# A nanobody against a site of exposed aromatics and scattered charges

This site posed a problem of mixed chemistry. Its helices and loops presented aromatic and aliphatic side chains, which favor nonpolar cover, right beside charged groups and backbone atoms, which need polar partners once water is displaced. The target was an unannotated bacterial protein, possibly a single domain of one, and the binder was a 120-residue nanobody (VHH).

Target sequence: MVFLNPQFSDAVKYVRKSAMQLSSKMRFSSAQLLAMFGTDLYLRNANHANAMAQRLYSGIKDIPGVSINGGPQANALFPILAPEVIERLQSQFKFYVWNHLTGQVRWMCSWDTTEQDVDMFVAAVTAECAR

Starting nanobody: QVQLQESGGGSVQAGGSLRLSCVASGSSISDYTVDWYRQAPGKQRELVAGISSSGRTLYGDFVKGRFTISRDNAKNTVYLQMDSLKPEDTAVYYCAAIRRYVFGVEGEYWGHGTQVTVSS

In silico complex, binder last:
Amino acid sequence: MVFLNPQFSDAVKYVRKSAMQLSSKMRFSSAQLLAMFGTDLYLRNANHANAMAQRLYSGIKDIPGVSINGGPQANALFPILAPEVIERLQSQFKFYVWNHLTGQVRWMCSWDTTEQDVDMFVAAVTAECAR
Amino acid sequence: QVQLQESGGGSVQAGGSLRLSCVASGSSISDYTVDWYRQAPGKQRELVAGISSSGRTLYGDFVKGRFTISRDNAKNTVYLQMDSLKPEDTAVYYCAAIRRYVFGVEGEYWGHGTQVTVSS
């Protein structure tokens, strides 16, 4: 990286702190720089998925009818809902029923989940639990 | 209800560049994640790049900064700029539009593919 190609200049800001830490007397091959960018992007995408799960948790944790013990595990929540609430939500959204005997579901966020997606889902959970 | 058409493939010498386009019709893909995949003969299909509806991107490990995905929602189009091409990049490239409602795939639409051939 010390000899960073100009065509990578717009990507350099993502690893600027790491590059400055390593760039003083060191050289990076193009492959090392590409690996660093890929790793950083992966971490930011994983952190985003986890942040969306945290947003989801904050929006649903106090809704009467949602039973959840603690915050997300990484990018996922495993709340328990009444069967009729699950049925109504699954008519609108696709998600996995983790344990059919207890009504435990898995709500898992991804790298491409948006805040709008989360907020829309929270509103739906609120509405269906209030019925 | 979404139809996808890839273009921009062709033959190029190693070290060259190509820009692939994925044009959607039928419905807007502005709310979709759009991925590029590739499949070489005898190999499994592999993810090349993806771009979310909010503009987040990801790339397969083999890309190593050589490719850039972008989207132009006004044109209902997603692009894959491919630079520093290698013979190993020879494959059929497919775009896929994926709609997710938070947790799962609601819809998945695939294009027909465009051939990319990179000569030594």

All structures and binding outcomes here are computer predictions from a model of the interface, and none was measured. Residues are numbered sequentially along each chain, not by an antibody scheme. Each variant was made from the baseline, the best design up to that point, and compared with it.

In the starting model, the nanobody's CDR1 and CDR2 gathered around target W111 and D112, with CDR2 extending to target L41, N45 and H48. In CDR3, R100 formed a salt bridge with target D112, while Y101, V102 and F103 lay against a largely hydrophobic patch that included target F93, F95, W107 and F121.

## CDR2 and the tip of CDR3

For L58→T, the predicted binding outlook was negative. The leucine had rested against target W111, and with threonine the model found no reliable placement for the nanobody. A shorter, more polar side chain probably covered the indole ring less well, though there were no new contacts to check this against. L58 stayed.

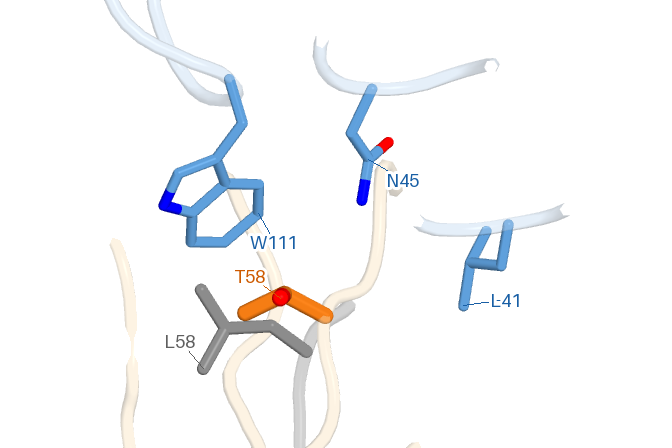
L58→T is shown with target L41, N45 and W111, with the old side chain in gray, the new one in orange and target residues in blue. Throughout, dashed lines are the polar contacts of just the one model drawn; only those that persist from model to model count as bonds in the text.

Following L58→M/V102→K, the complex was predicted to be far less stable, and the pair was dropped. L58 had contacted target W111, and V102 had contacted target D117 and F121, but the variant had no dependable binding geometry. Lysine might have paired with the aspartate, yet it also brought a charge to a hydrophobic patch. The two mutations' effects could not be separated.

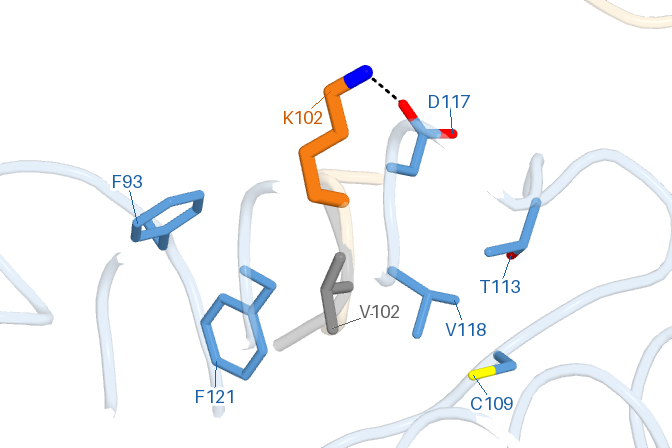
V102→K is shown with target F93, C109, T113, D117, V118 and F121.

The R56→G substitution sharply reduced predicted affinity. The arginine had hydrogen-bonded to target H48 and lain against both H48 and W111. Glycine could supply neither interaction and may also have loosened CDR2. The model could no longer place the binder with confidence, and the starting design remained the baseline.

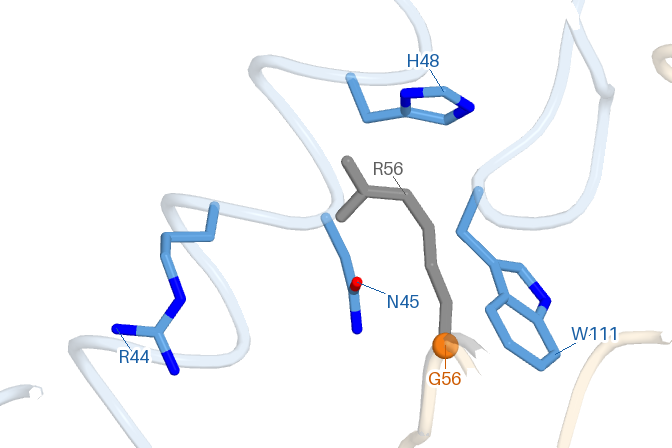
R56→G, with the variant laid onto the earlier pose, is shown with target R44, N45, H48 and W111.

## CDR3 along the target's loops

With F103→D installed, the nanobody was predicted to be a far superior binder. The phenylalanine had sat among target L56, F95, W107, M108 and F121. Aspartate kept the F95 contact, formed a salt bridge with target R106 and hydrogen-bonded to the backbone of target Y96, while its own backbone bonded to that of target M108.

The pose also shifted: binder R99 gained a salt bridge with target D117, Y101 met that same residue, and T33 packed against target D112. A position that had looked suited to an aromatic ring apparently did better by satisfying the polar groups nearby. This variant became the baseline.

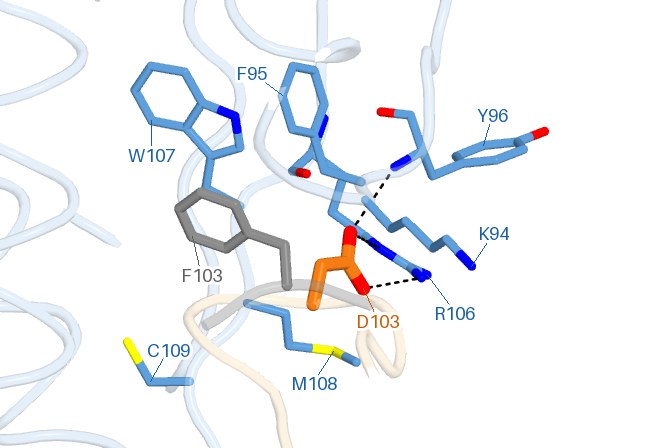
F103→D is shown with target K94, F95, Y96, R106, W107, M108 and C109.

For D103→Q, the computed outlook was strongly negative. Glutamine still touched target F95 and hydrogen-bonded to the M108 backbone, but the R106 salt bridge and the Y96 bond were gone. As the pose moved, binder G104 and E106 lost their hydrogen bonds to the backbone of target K94, and E106 left target F93. New packing by binder R100 and V102 did not compensate. Polarity alone seemed insufficient here, and D103 was kept.

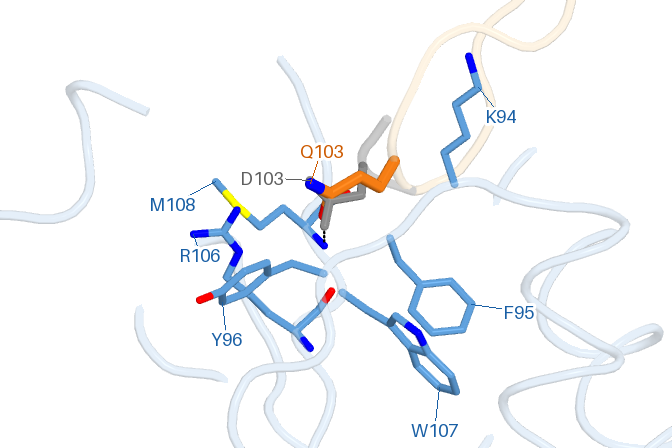
D103→Q is shown with target K94, F95, Y96, R106, W107 and M108.

Following E108→D, the modelled complex was less stable, so the glutamate stayed. Neither side chain made a lasting contact with the target. Elsewhere, binder E106 lost its packing and hydrogen bond with target K94, while R100 and D103 gained contacts. The shorter acid may have altered how CDR3 was held, but the contacts gave no direct explanation.

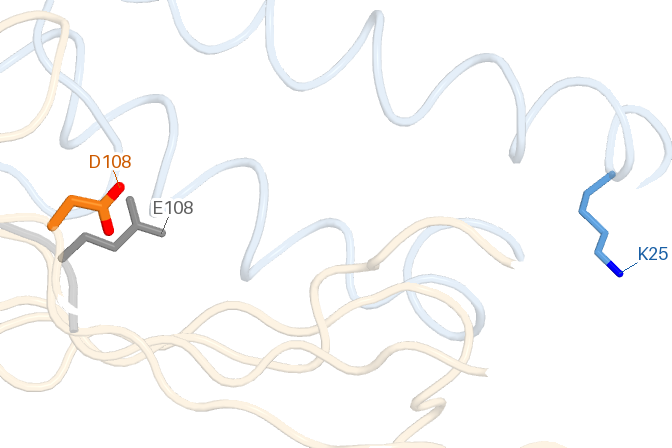
E108→D is shown with target K25.

## The surroundings of target W111

The R56→S substitution reduced predicted affinity and was not kept. Serine still reached target W111, but the hydrogen bond and packing with target H48 disappeared, and the pose shifted. Together with the glycine result, this suggested that position 56 needed the length and hydrogen-bonding tip to engage H48 as well.

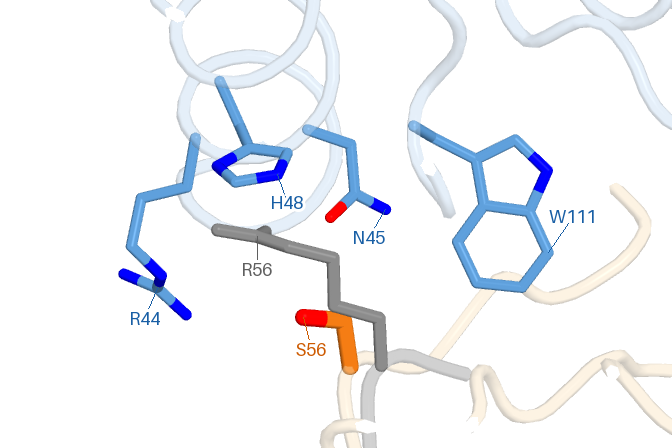
R56→S is shown with target R44, N45, H48 and W111.

With D35→N installed, the nanobody was predicted to be an equivalent binder. Acid and amide alike only grazed target W111, so the charge at this CDR1 position appeared to matter little. The baseline kept D35.

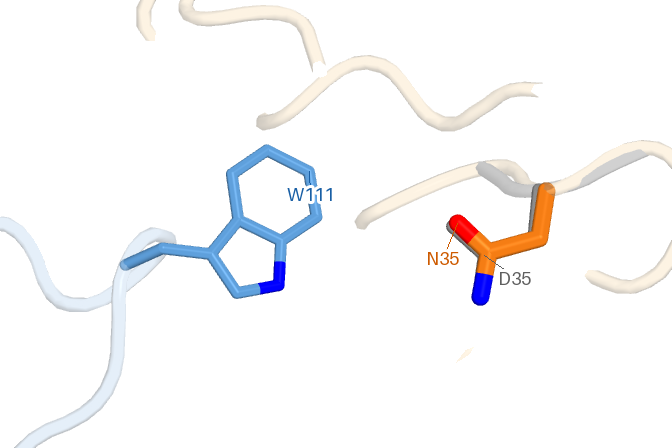
D35→N is shown with target W111.

For L58→R/V102→I, the predicted outlook was positive. Arginine took over the leucine's contact with target W111, where its long chain and flat, charged end were chemically suited to an indole ring. Isoleucine kept the valine's contacts with target W107 and F121 and added V118, plausibly filling that hydrophobic space more completely.

Binder D103 gained a hydrogen bond to the target M108 backbone and lost the one to Y96, while the contacts of binder T33 with target D112 and binder Y101 with target D117 lapsed. Neither mutation was tested alone, so the credit belonged to the pair, and both entered the baseline.

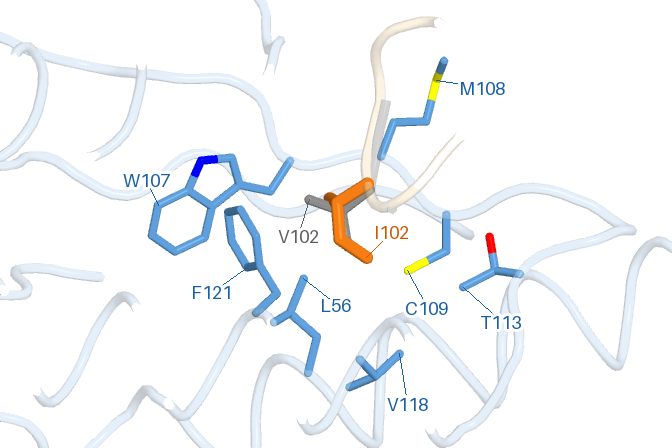
V102→I is shown with target L56, W107, M108, C109, T113, V118 and F121.

Following G50→D, the complex was predicted to be much less stable. Glycine had only brushed target W111, whereas aspartate pressed against it. Binder Y101 lost its contact with target M120, and D103 lost a hydrogen bond to the target M108 backbone. The added contact probably meant crowding, or a carboxylate buried without a partner. G50 was retained.

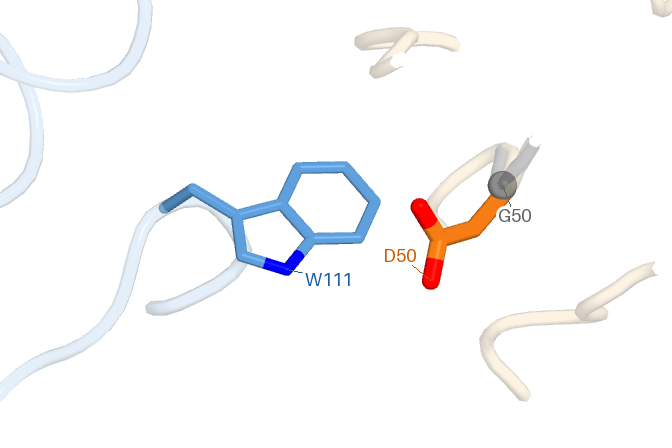
G50→D, with the old binder laid onto the new pose, is shown with target W111.

## The hydrophobic patch and the rim

The I102→L/E106→Y substitutions were together about neutral for predicted affinity. Leucine kept target F121 but lost W107 and V118. Tyrosine reproduced the glutamate's packing on target F93 and K94 and its hydrogen bond to the K94 backbone. Binder Y101 traded target M120 for packing on D117 and hydrogen bonds to the D117 and F121 backbones, while binder D103 and G104 lost their backbone pairing with the target. Gains and losses may have cancelled, and neither mutation was carried forward.

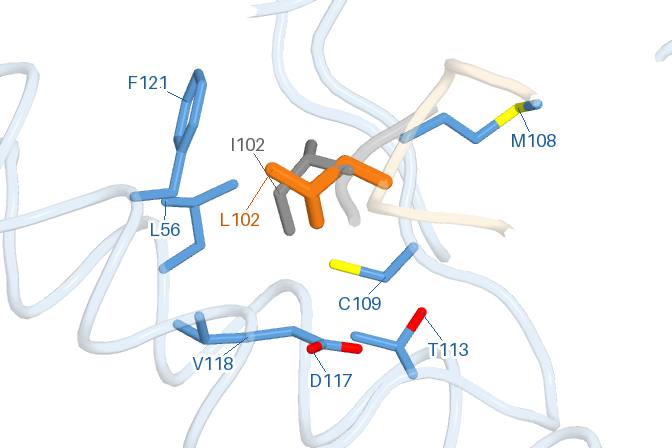
I102→L is shown with target L56, M108, C109, T113, D117, V118 and F121.

With S54→Q installed, the binder was expected to perform about as before. The longer side chain turned a glancing touch on target T114 into a packing contact, but this apparently added little at the edge of the site. S54 stayed.

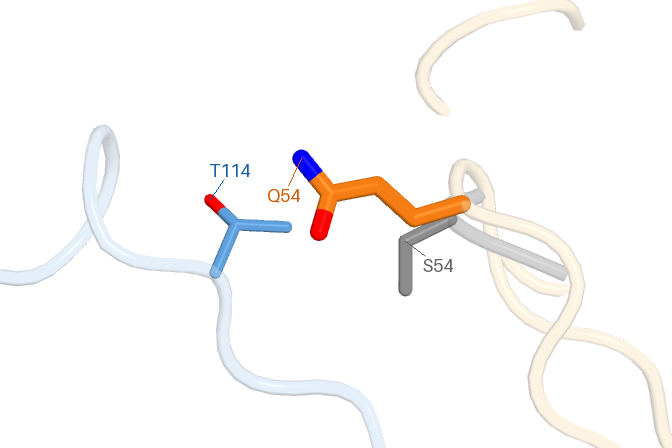
S54→Q is shown with target T114.

## The W111 face and the R106 region

For R58→S, the modelled outlook was negative. Serine still contacted target W111, and binder T33 regained its packing on target D112, so no lost partner explained the result. As with threonine earlier, a small polar side chain probably covered too little of the ring. The arginine remained.

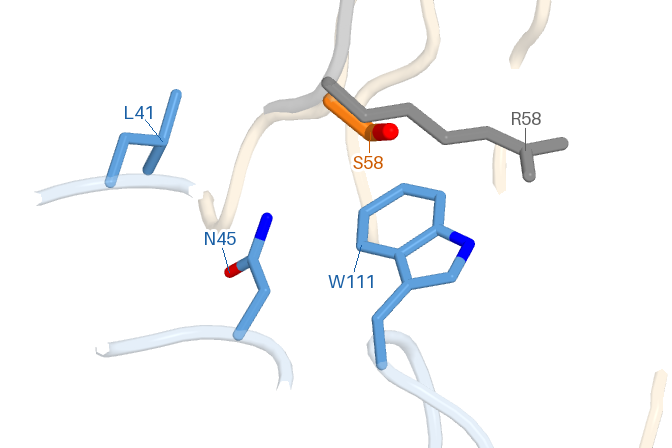
R58→S is shown with target L41, N45 and W111.

Following D103→H, the predicted complex was far less stable. Aspartate had packed against target F95, R106 and M108, with a salt bridge to R106 and hydrogen bonds to the M108 backbone. Histidine only skimmed target K94 and M108. Binder G104 also lost its backbone bond to target K94, and E106 lost target F93, as had happened with glutamine. The small, negatively charged side chain thus seemed to hold this whole stretch of CDR3 in place, and it was kept.

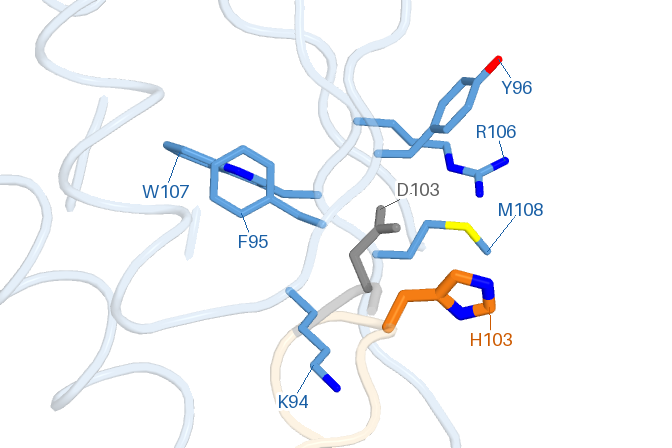
D103→H is shown with target K94, F95, Y96, R106, W107 and M108.

The R58→G substitution greatly reduced predicted affinity and was discarded. The contact with target W111 vanished, the pose shifted, and glycine made only faint contact with target L41 and N45. Binder T33 again picked up target D112 without rescuing the design. The larger penalty than with serine fitted a need for side-chain bulk against the tryptophan, although added flexibility may have contributed.

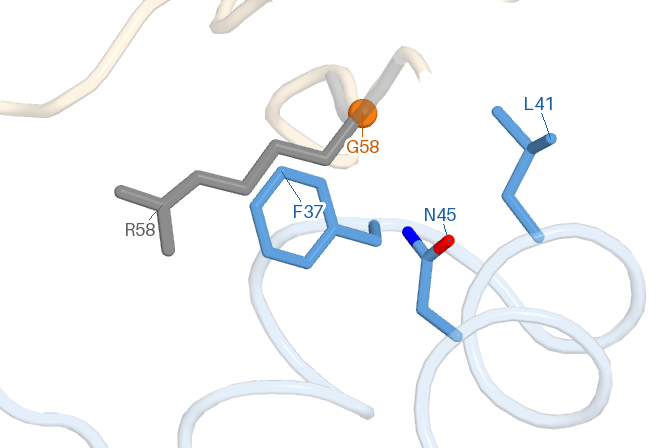
R58→G, with the old binder laid onto the new pose, is shown with target F37, L41 and N45.

## The F93 and T114 edges

With Y101→I installed, the nanobody was predicted to be a superior binder. Isoleucine kept the tyrosine's contacts with target F93 and M120 and added D117, while binder D103 recovered its hydrogen bond to the target Y96 backbone. The compact, branched side chain may have fitted between these residues more easily and let the neighboring part of CDR3 settle. This variant became the baseline.

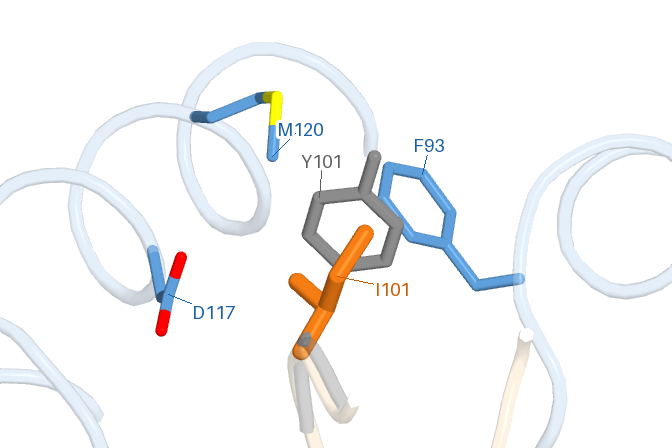
Y101→I is shown with target F93, D117 and M120.

For S54→D, the predicted outlook was neutral. Like glutamine, aspartate packed against target T114 where serine had hardly reached it, again with no clear benefit. The position appeared tolerant of different polar side chains, and the serine was left in place.

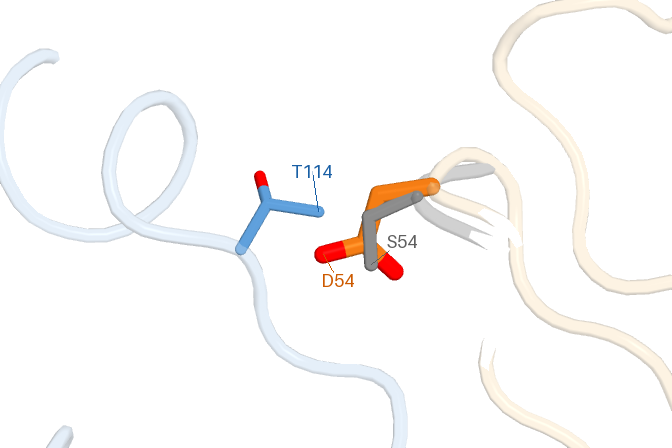
S54→D is shown with target T114.

## What the predictions favor at this site

The best design carried L58→R/Y101→I/V102→I/F103→D. It was predicted to bind far better than the starting nanobody, and its interface was modelled with confidence.

Final nanobody: QVQLQESGGGSVQAGGSLRLSCVASGSSISDYTVDWYRQAPGKQRELVAGISSSGRTRYGDFVKGRFTISRDNAKNTVYLQMDSLKPEDTAVYYCAAIRRIIDGVEGEYWGHGTQVTVSS

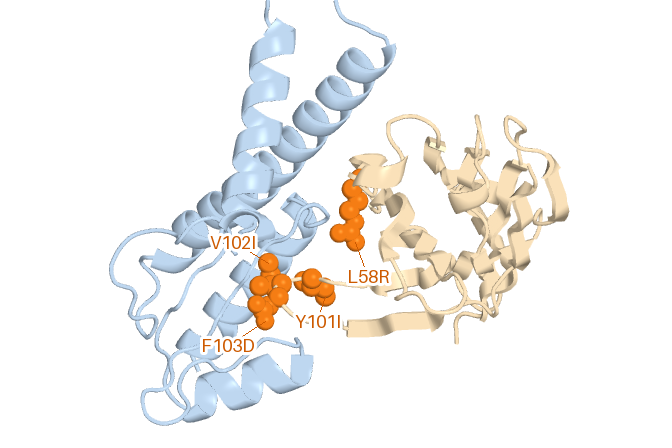
The whole final complex is shown with the target in pale blue, the binder in pale orange and the side chains that differ from the start as orange spheres.

In CDR3, the predictions favor aspartate at binder position 103, paired with target R106 and the backbones of Y96 and M108. Phenylalanine, glutamine and histidine all fared much worse there. Beside it they favor aliphatic side chains: isoleucine at 101 against target F93 and M120, and isoleucine at 102, adopted together with R58, against target L56, W107, V118 and F121. In the final model, binder R99 and R100 formed salt bridges with target D117 and D112, and binder G104 and E106 held the target K94 backbone, though these roles were not tested by single mutations.

Around target W111, the predictions favor arginine at binder position 56 to bridge to target H48, a substantial side chain such as arginine at 58 to cover the ring, and glycine over aspartate at 50. They argue against small residues at 56 or 58, against shortening binder E108 to aspartate and, less certainly, against lysine at 102. Binder positions 35 and 54 accepted the polar replacements tried but gained nothing from them.